Mutations at the interface between a nanobody and a Deinococci terminase

The nanobody covers a mostly helical surface of a terminase from Deinococci, where aliphatic and aromatic side chains lie among polar ones, and reaches onto adjoining loops. All structures and binding outcomes described here come from computation rather than experiment.

Target sequence: MKELITTEQLQQGLKHYRRIARQDMLRAAETPHPDAFLKHAESRREVYALLGEHAEANDTQAVITRALELYRNLPFVTGTPEHEHPDIKGQENALENFFLLVGLDPKTRREARSKRVKLGDTP

Starting nanobody: QVQLQESGGGLVQAGGSLRLSCAASGRTFDFLGQGWYRQAPGKERELVATINIIDVPRYADSVRGRFTIARDNAKNTVYLQMNSLNPEDTAVYYCNAIKYDDSGFNLPDYWGQGTQVTVSS

This is the structural model for those sequences.
């Protein structure tokens, strides 16, 4: 199989994603749904920071494993982000962006997504 | 919106080389991923190569070692250098990019119109 990117490359990618999220937070007031857009971007930044922190003490495969655990446990929400849980949608999006960064096999991502429980079906 | 335009396709003899280009226009500085796909007659579209936000490439096994993807951010252009071409590489090649849509919440794929590559024996 393909070689994984190094933790240094992973941190570089996460830094780039955090920069994008920060830029989105700064422009949120100019978007059609400012509060939802801001929450979405903030949630993305928080996930990137969590994964970057994990990568300080772990190799790339371990960070991928952690990201998959977070993704599998993330509640499934069926609405649009401007109306339905922009925080959860932002977390989902950040994890999917991370999978794109590391070149996660699409089948693995789809399998992890399919195991998520719909919001409201947990306590 | 983003528009993608491929160029550089054509007819080439087996063992030859071609360089495909994909020029992007519109809002282009926030691509999260870019790549090349191909579709041969009677086959499904398949991944050829991708390049991520930090310029790390990935390749399909069938093209590894023969094809090279590269990005020139100053020109908003992604290239596919194709060497040691064989007739099985004959296909329409499509450029792909991933970026947020106008809502800022969705990450759709954007596609070019495709460019024909024909490798004669």
């Amino acid at each position: 199989m393909k070689e994984l990117i190094t933790t240094e490359q992973l941190q570089q990618g996460l830094k780039h994603y955090r920069r994008i999220a920060r830029q989105d937070m700064l422009r949120a007031a100019e978007t059609p749904h400012p509060d939802a857009f801001l929450k979405h971007a903030e949630s993305r930044r928080e996930v990137y920071a969590l994964l970057g922190e994990h990568a300080e003490a772990n190799d790339t495969q371990a960070v991928i494993t952690r990201a998959l655990e977070l993704y599998r446990n993330l509640p499934f929400v069926t609405g649009t982000p401007e109306h339905e849980h922009p925080d959860i949608k932002g977390q989902e999006n950040a994890l999917e962006n991370f999978f794109l960064l590391v070149g996660l096999d699409p089948k693995t991502r789809r399998e992890a997504r399919s195991k998520r429980v719909k919001l409201g079906d947990t306590p | 919106q983003v528009q993608l335009q491929e160029s550089g396709g054509g007819l080439v003899q087996a063992g030859g080389s071609l360089r495909l280009s994909c020029a992007a226009s519109g809002r282009t500085f926030d691509f999260l991923g870019q790549g090349w796909y191909r579709q041969a007659p009677g086959k499904e579209r398949e991944l050829v190569a991708t390049i991520n936000i930090i310029d790390v490439p990935r390749y399909a096994d069938s093209v590894r070692g023969r094809f090279t993807i590269a990005r020139d951010n100053a020109k908003n252009t992604v290239y596919l250098q194709m060497n040691s071409l064989n007739p099985e590489d004959t296909a329409v090649y499509y450029c792909n990019a991933i970026k947020y849509d106008d809502s800022g919440f969705n990450l759709p794929d954007y596609w070019g119109q495709g460019t024909q590559v024909t490798v004669s024996s």

Residues are numbered sequentially along each chain, not by an antibody scheme. Each candidate is made from, and compared with, the template, meaning the best design so far.

The first candidate, R27W+L32F+I53S, is about as likely to bind as the starting template, by the model, and is not kept. In CDR1, F32 retains the leucine's contact with target Y17 and adds I20 and N97. In CDR2, S53 gives up target H16 but hydrogen bonds to Y17. Binder position 27 makes no consistent contact in either form. Gains and losses may cancel.

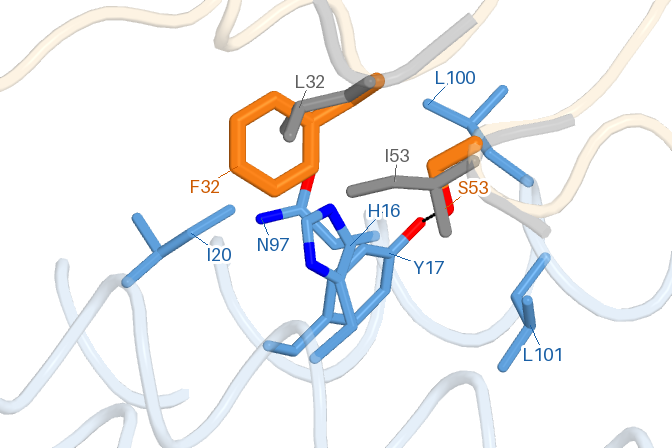
L32F+I53S, with old side chains in gray, new ones in orange and target residues, including H16, Y17, I20 and N97, in blue. The close-ups each come from a single predicted structure, whose polar contacts are dashed; the description keeps to bonds found in a majority of the models.

R27M+V56P+S103Q is predicted to be far less likely to bind. In the template, V56 of CDR2 rests on target I5 and S103 of CDR3 grazes target F37. The candidate cannot be placed reliably on the target. Proline may distort CDR2, but the three effects cannot be separated.

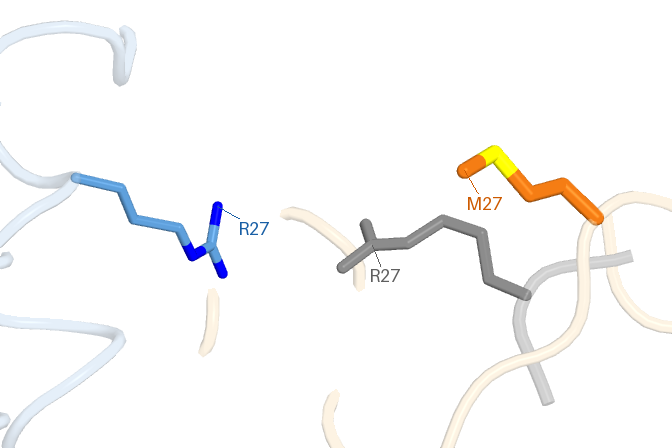
Binder R27M near the target's own R27, with the candidate laid onto the template's pose.

N52Y makes binding far less likely in the model. This CDR2 asparagine lies against target L101 and hydrogen bonds to its backbone, whereas tyrosine yields no dependable binding arrangement. The ring is probably too large for a site where a short amide meets the target's main chain.

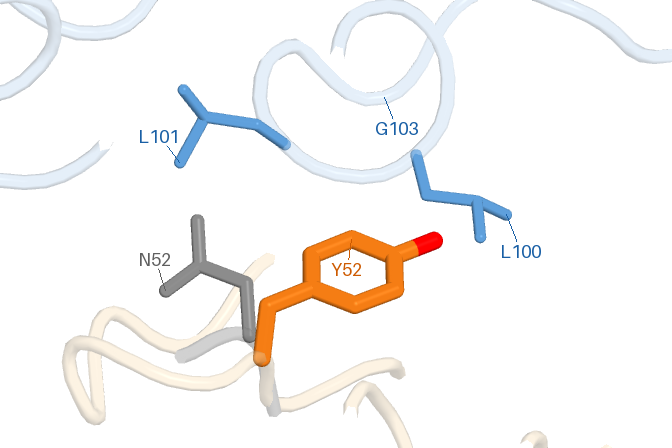
N52Y beside target L100, L101 and G103.

With Y100V in CDR3, the computed likelihood of binding falls sharply. Tyrosine lies against target R44 and N93 and hydrogen bonds to N93 and N97, while valine contacts I20 instead. Binder N52 also loses its packing against target L101. A new salt bridge from binder D30 to target R19 evidently does not compensate.

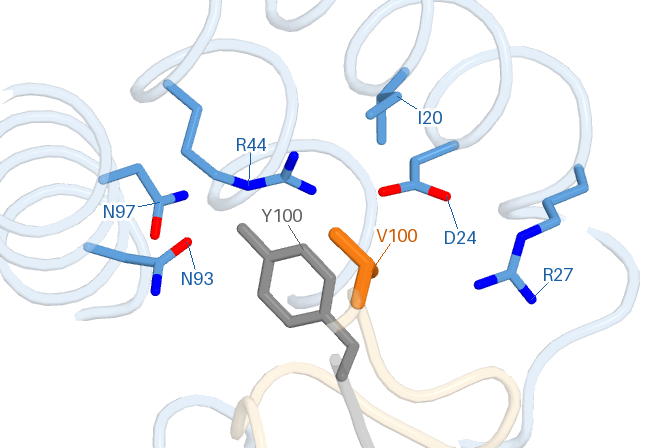
Y100V among target residues including I20, R44, N93 and N97.

Y100D is also far less likely to bind, by the model. Aspartate only brushes target N93 and N97, although the backbone of binder F105 gains a hydrogen bond to target H40. Polarity without the tyrosine's reach appears insufficient.

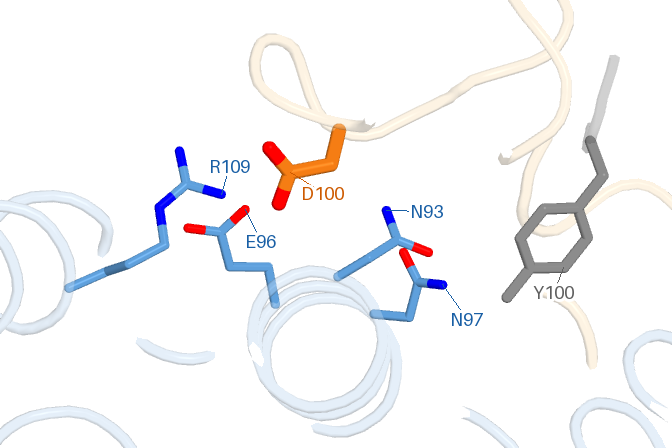
Y100D with target N93, E96, N97 and R109, the old binder laid onto the new pose.

Y100L leaves the nanobody much less likely to bind in the prediction. Leucine, like valine, settles on target I20. The nanobody shifts, and its I98 and F105 lose contact with target L100 and A36, respectively. Together, these substitutions suggest that the site needs both the ring and the hydroxyl of tyrosine.

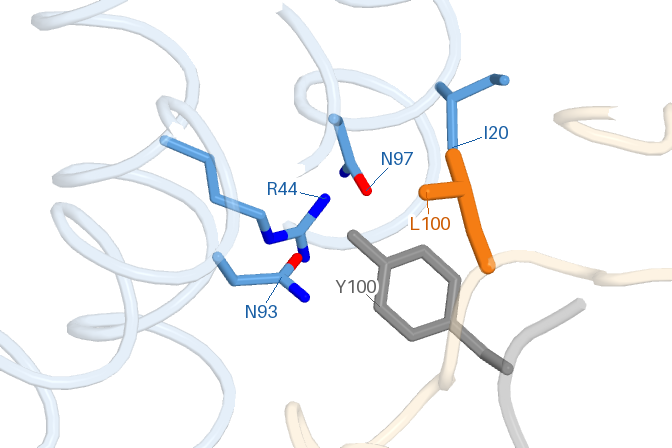
Y100L with target I20, R44, N93 and N97.

The model finds G104S, also in CDR3, far less likely to bind. Glycine lightly touches target F37 and H40, while serine grazes E82. Binder Y100 loses its hydrogen bond to target N97 and gains contact with H40, and binder D102 forms a salt bridge with target R27. Glycine may permit a loop shape that serine disturbs.

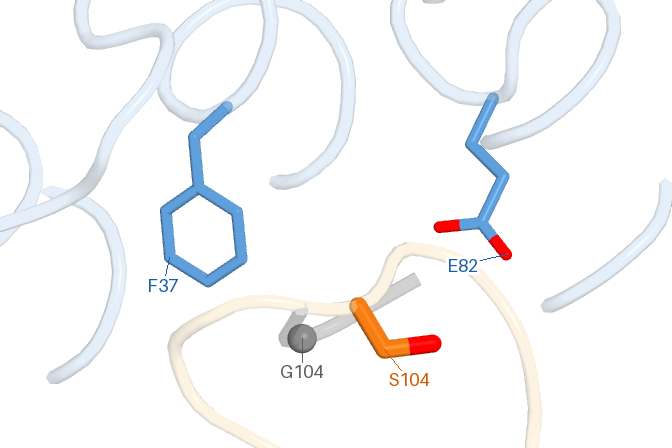
G104S near target F37 and E82.

L32Q is more likely to bind, by the model, and becomes the template. Where leucine simply leaned on target Y17, glutamine hydrogen bonds to it through the backbone, while the side chain lies against target N97 and hydrogen bonds there. An amide plausibly suits this asparagine better than a hydrocarbon does. Binder I54 adds contact with target G13 and the F105 backbone bonds to target H40, although binder Y100 loses its bond to target N93.

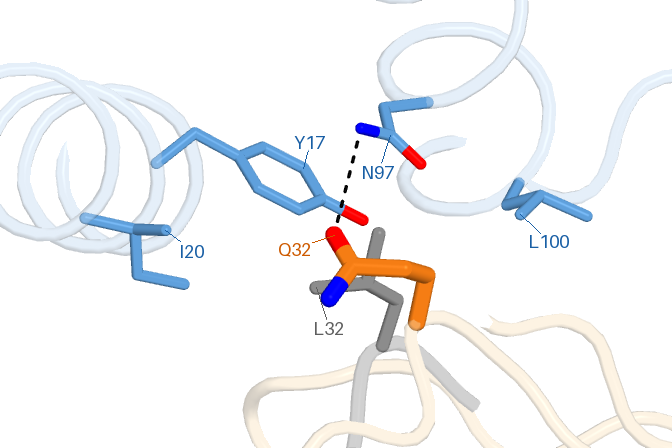
L32Q with target Y17, I20, N97 and L100.

Against this template, Q32K+G33L+I53V has a far lower predicted chance of binding. K32 keeps the bond to target N97 and reaches L100, but loses the backbone bond to Y17. L33, like glycine, only skims target L100, and V53 preserves contact with target H16 and Y17. Binder Y100 trades target R44 for I20, and F105 loses its bond to target H40. No single mutation can be blamed from this candidate alone.

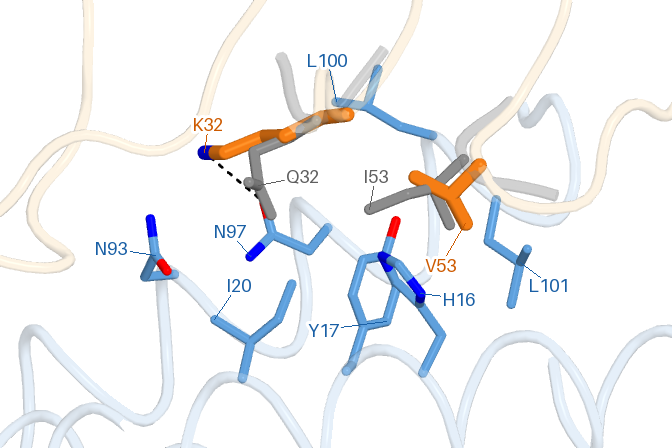
Q32K+I53V with target residues including H16, Y17, N97 and L100.

G33S, in CDR1, makes modelled binding far less likely. The glycine's faint contact with target L100 disappears and the nanobody moves. Binder Q32 now bonds to target Y17 through its side chain rather than its backbone and packs against L100 instead of N97, while binder Y100 leaves target R44 for I20. The cost seems indirect, arising from displaced neighbors.

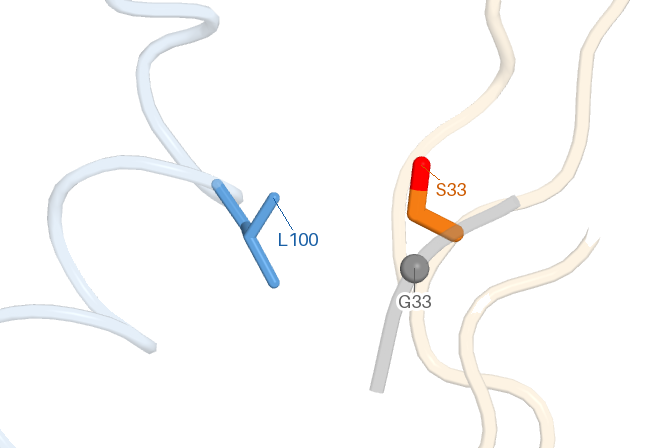
G33S beside target L100.

The F105R candidate is computed to be far less likely to bind. This CDR3 phenylalanine nestles among target A36, F37, H40, P81 and E82, with backbone hydrogen bonds to H40 and N93. Arginine retains only P81 and a salt bridge to E82. The nanobody shifts, and its Q32 loses the backbone bond to target Y17. A charge pair appears to be a poor substitute for broad aromatic packing.

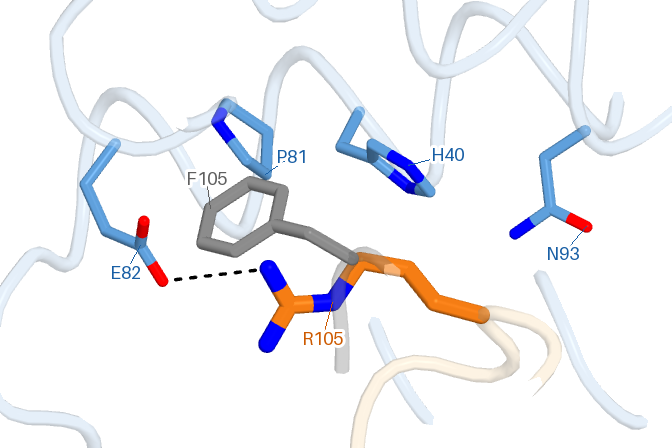
F105R with target H40, P81, E82 and N93, the old binder laid onto the new pose.

For I98E, the model puts the likelihood of binding far below the template's. This CDR3 isoleucine rests against target L100, and with glutamate no trustworthy complex emerges. Burying a charge against leucine is a likely cause.

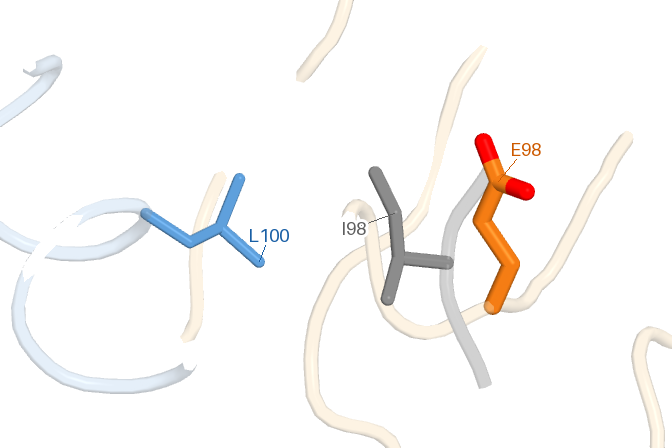
I98E beside target L100.

F29D+I53V+R58Y is predicted to be more likely to bind and becomes the template, carrying L32Q with it. In CDR2, R58 touched target G103 and hydrogen bonded to the V102 backbone. Y58 spreads across target I5, L101, V102 and G103 and bonds to the L101 backbone. V53 keeps target H16 and Y17, position 29 in CDR1 still makes no lasting contact, and binder I54 loses target G13. The tyrosine's fit to this hydrophobic patch is the most plausible explanation, though it is not tested alone.

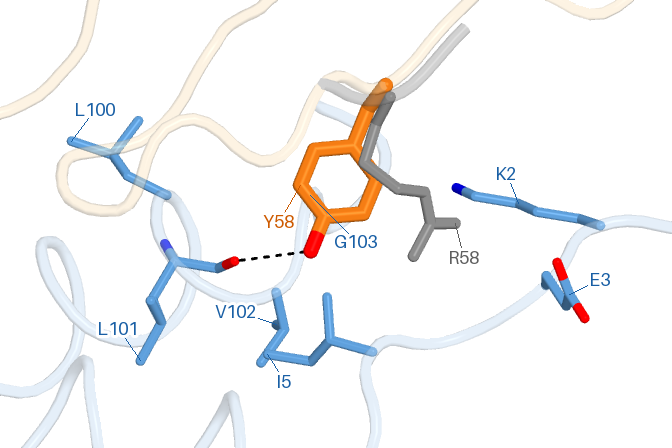
R58Y with target residues including I5, L101, V102 and G103.

Adding G33L makes binding far less likely, according to the model. Leucine packs against target L100, which glycine hardly reaches, and binder I54, V56 and Y58 gain target G13, Q9 and K2, respectively. However, the bonds from binder Q32 to target Y17 and from Y58 to target L101 are lost, as is the contact of framework L47 with target P106. As with serine, a side chain here seems to unsettle the surrounding interface.

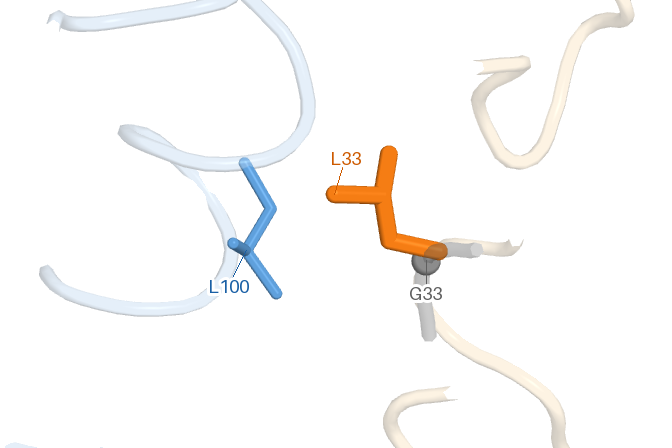
G33L beside target L100.

V53I+I98Q+L107V comes out far less likely to bind in the computation. I53 adds target G13, Q98 largely loses the packing against target L100, and V107 in CDR3, like leucine, only grazes target N93 and N97. Binder Y100 regains its bond to target N93, while Q32 loses its bond to target Y17. A polar residue at 98 is suspect given I98E, but its effect is not isolated.

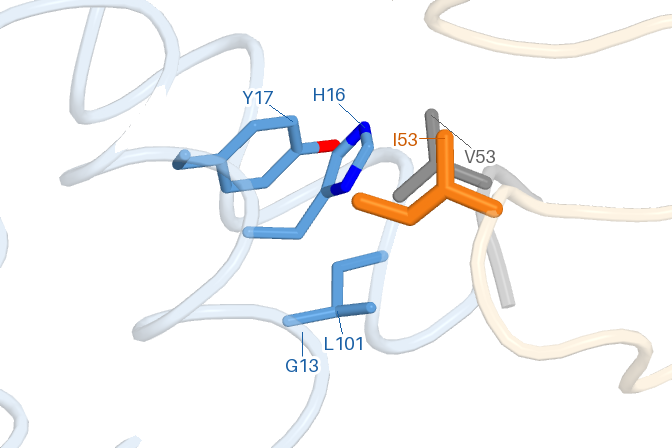
V53I with target G13, H16, Y17 and L101.

V56I leaves the modelled likelihood of binding essentially unchanged, and the template stays. Both side chains rest on target I5, and the extra carbon finds no new partner.

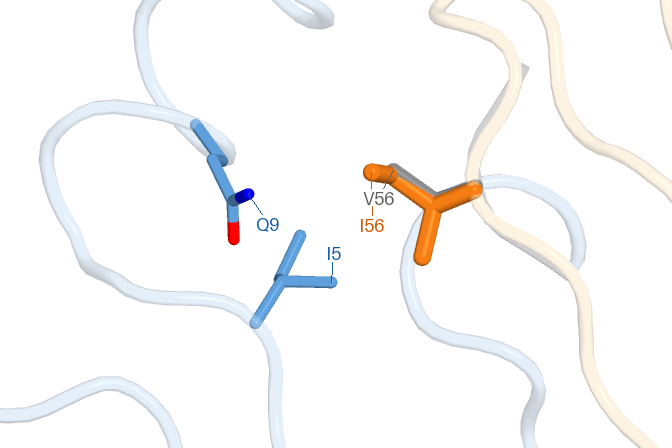
V56I with target I5 and Q9.

The best design overall is F29D+L32Q+I53V+R58Y, which has a confidently predicted interface and is, by the model, far more likely to bind than the starting nanobody.

Final sequence: QVQLQESGGGLVQAGGSLRLSCAASGRTDDFQGQGWYRQAPGKERELVATINVIDVPYYADSVRGRFTIARDNAKNTVYLQMNSLNPEDTAVYYCNAIKYDDSGFNLPDYWGQGTQVTVSS

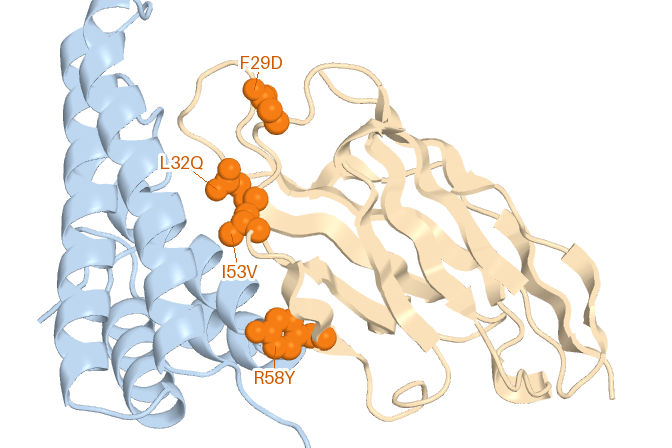
The whole final complex, with the target in pale blue, the binder in pale orange and side chains that differ from the start as orange spheres.

The predictions favor a binder that combines hydrophobic packing with well-placed hydrogen bonds. In CDR3, they favor a nonpolar I98 against target L100, a tyrosine at 100 reaching target R44, N93 and N97, and an aromatic F105 among target A36, F37, H40, P81 and E82. In CDR1, glutamine at 32 suits target Y17 and N97. In CDR2, they favor a compact N52 and probably a tyrosine at 58, both bonded to the backbone of target L101, with aliphatic residues at 53, 54 and 56 covering the target's N-terminal stretch. Binder positions 53 and 56 allow some variation. The predictions argue against replacing the binder's glycines at 33 and 104, adding bulk at 52, putting charge at 98 or 105, or shortening Y100, even when the change brings a new salt bridge or extra contacts.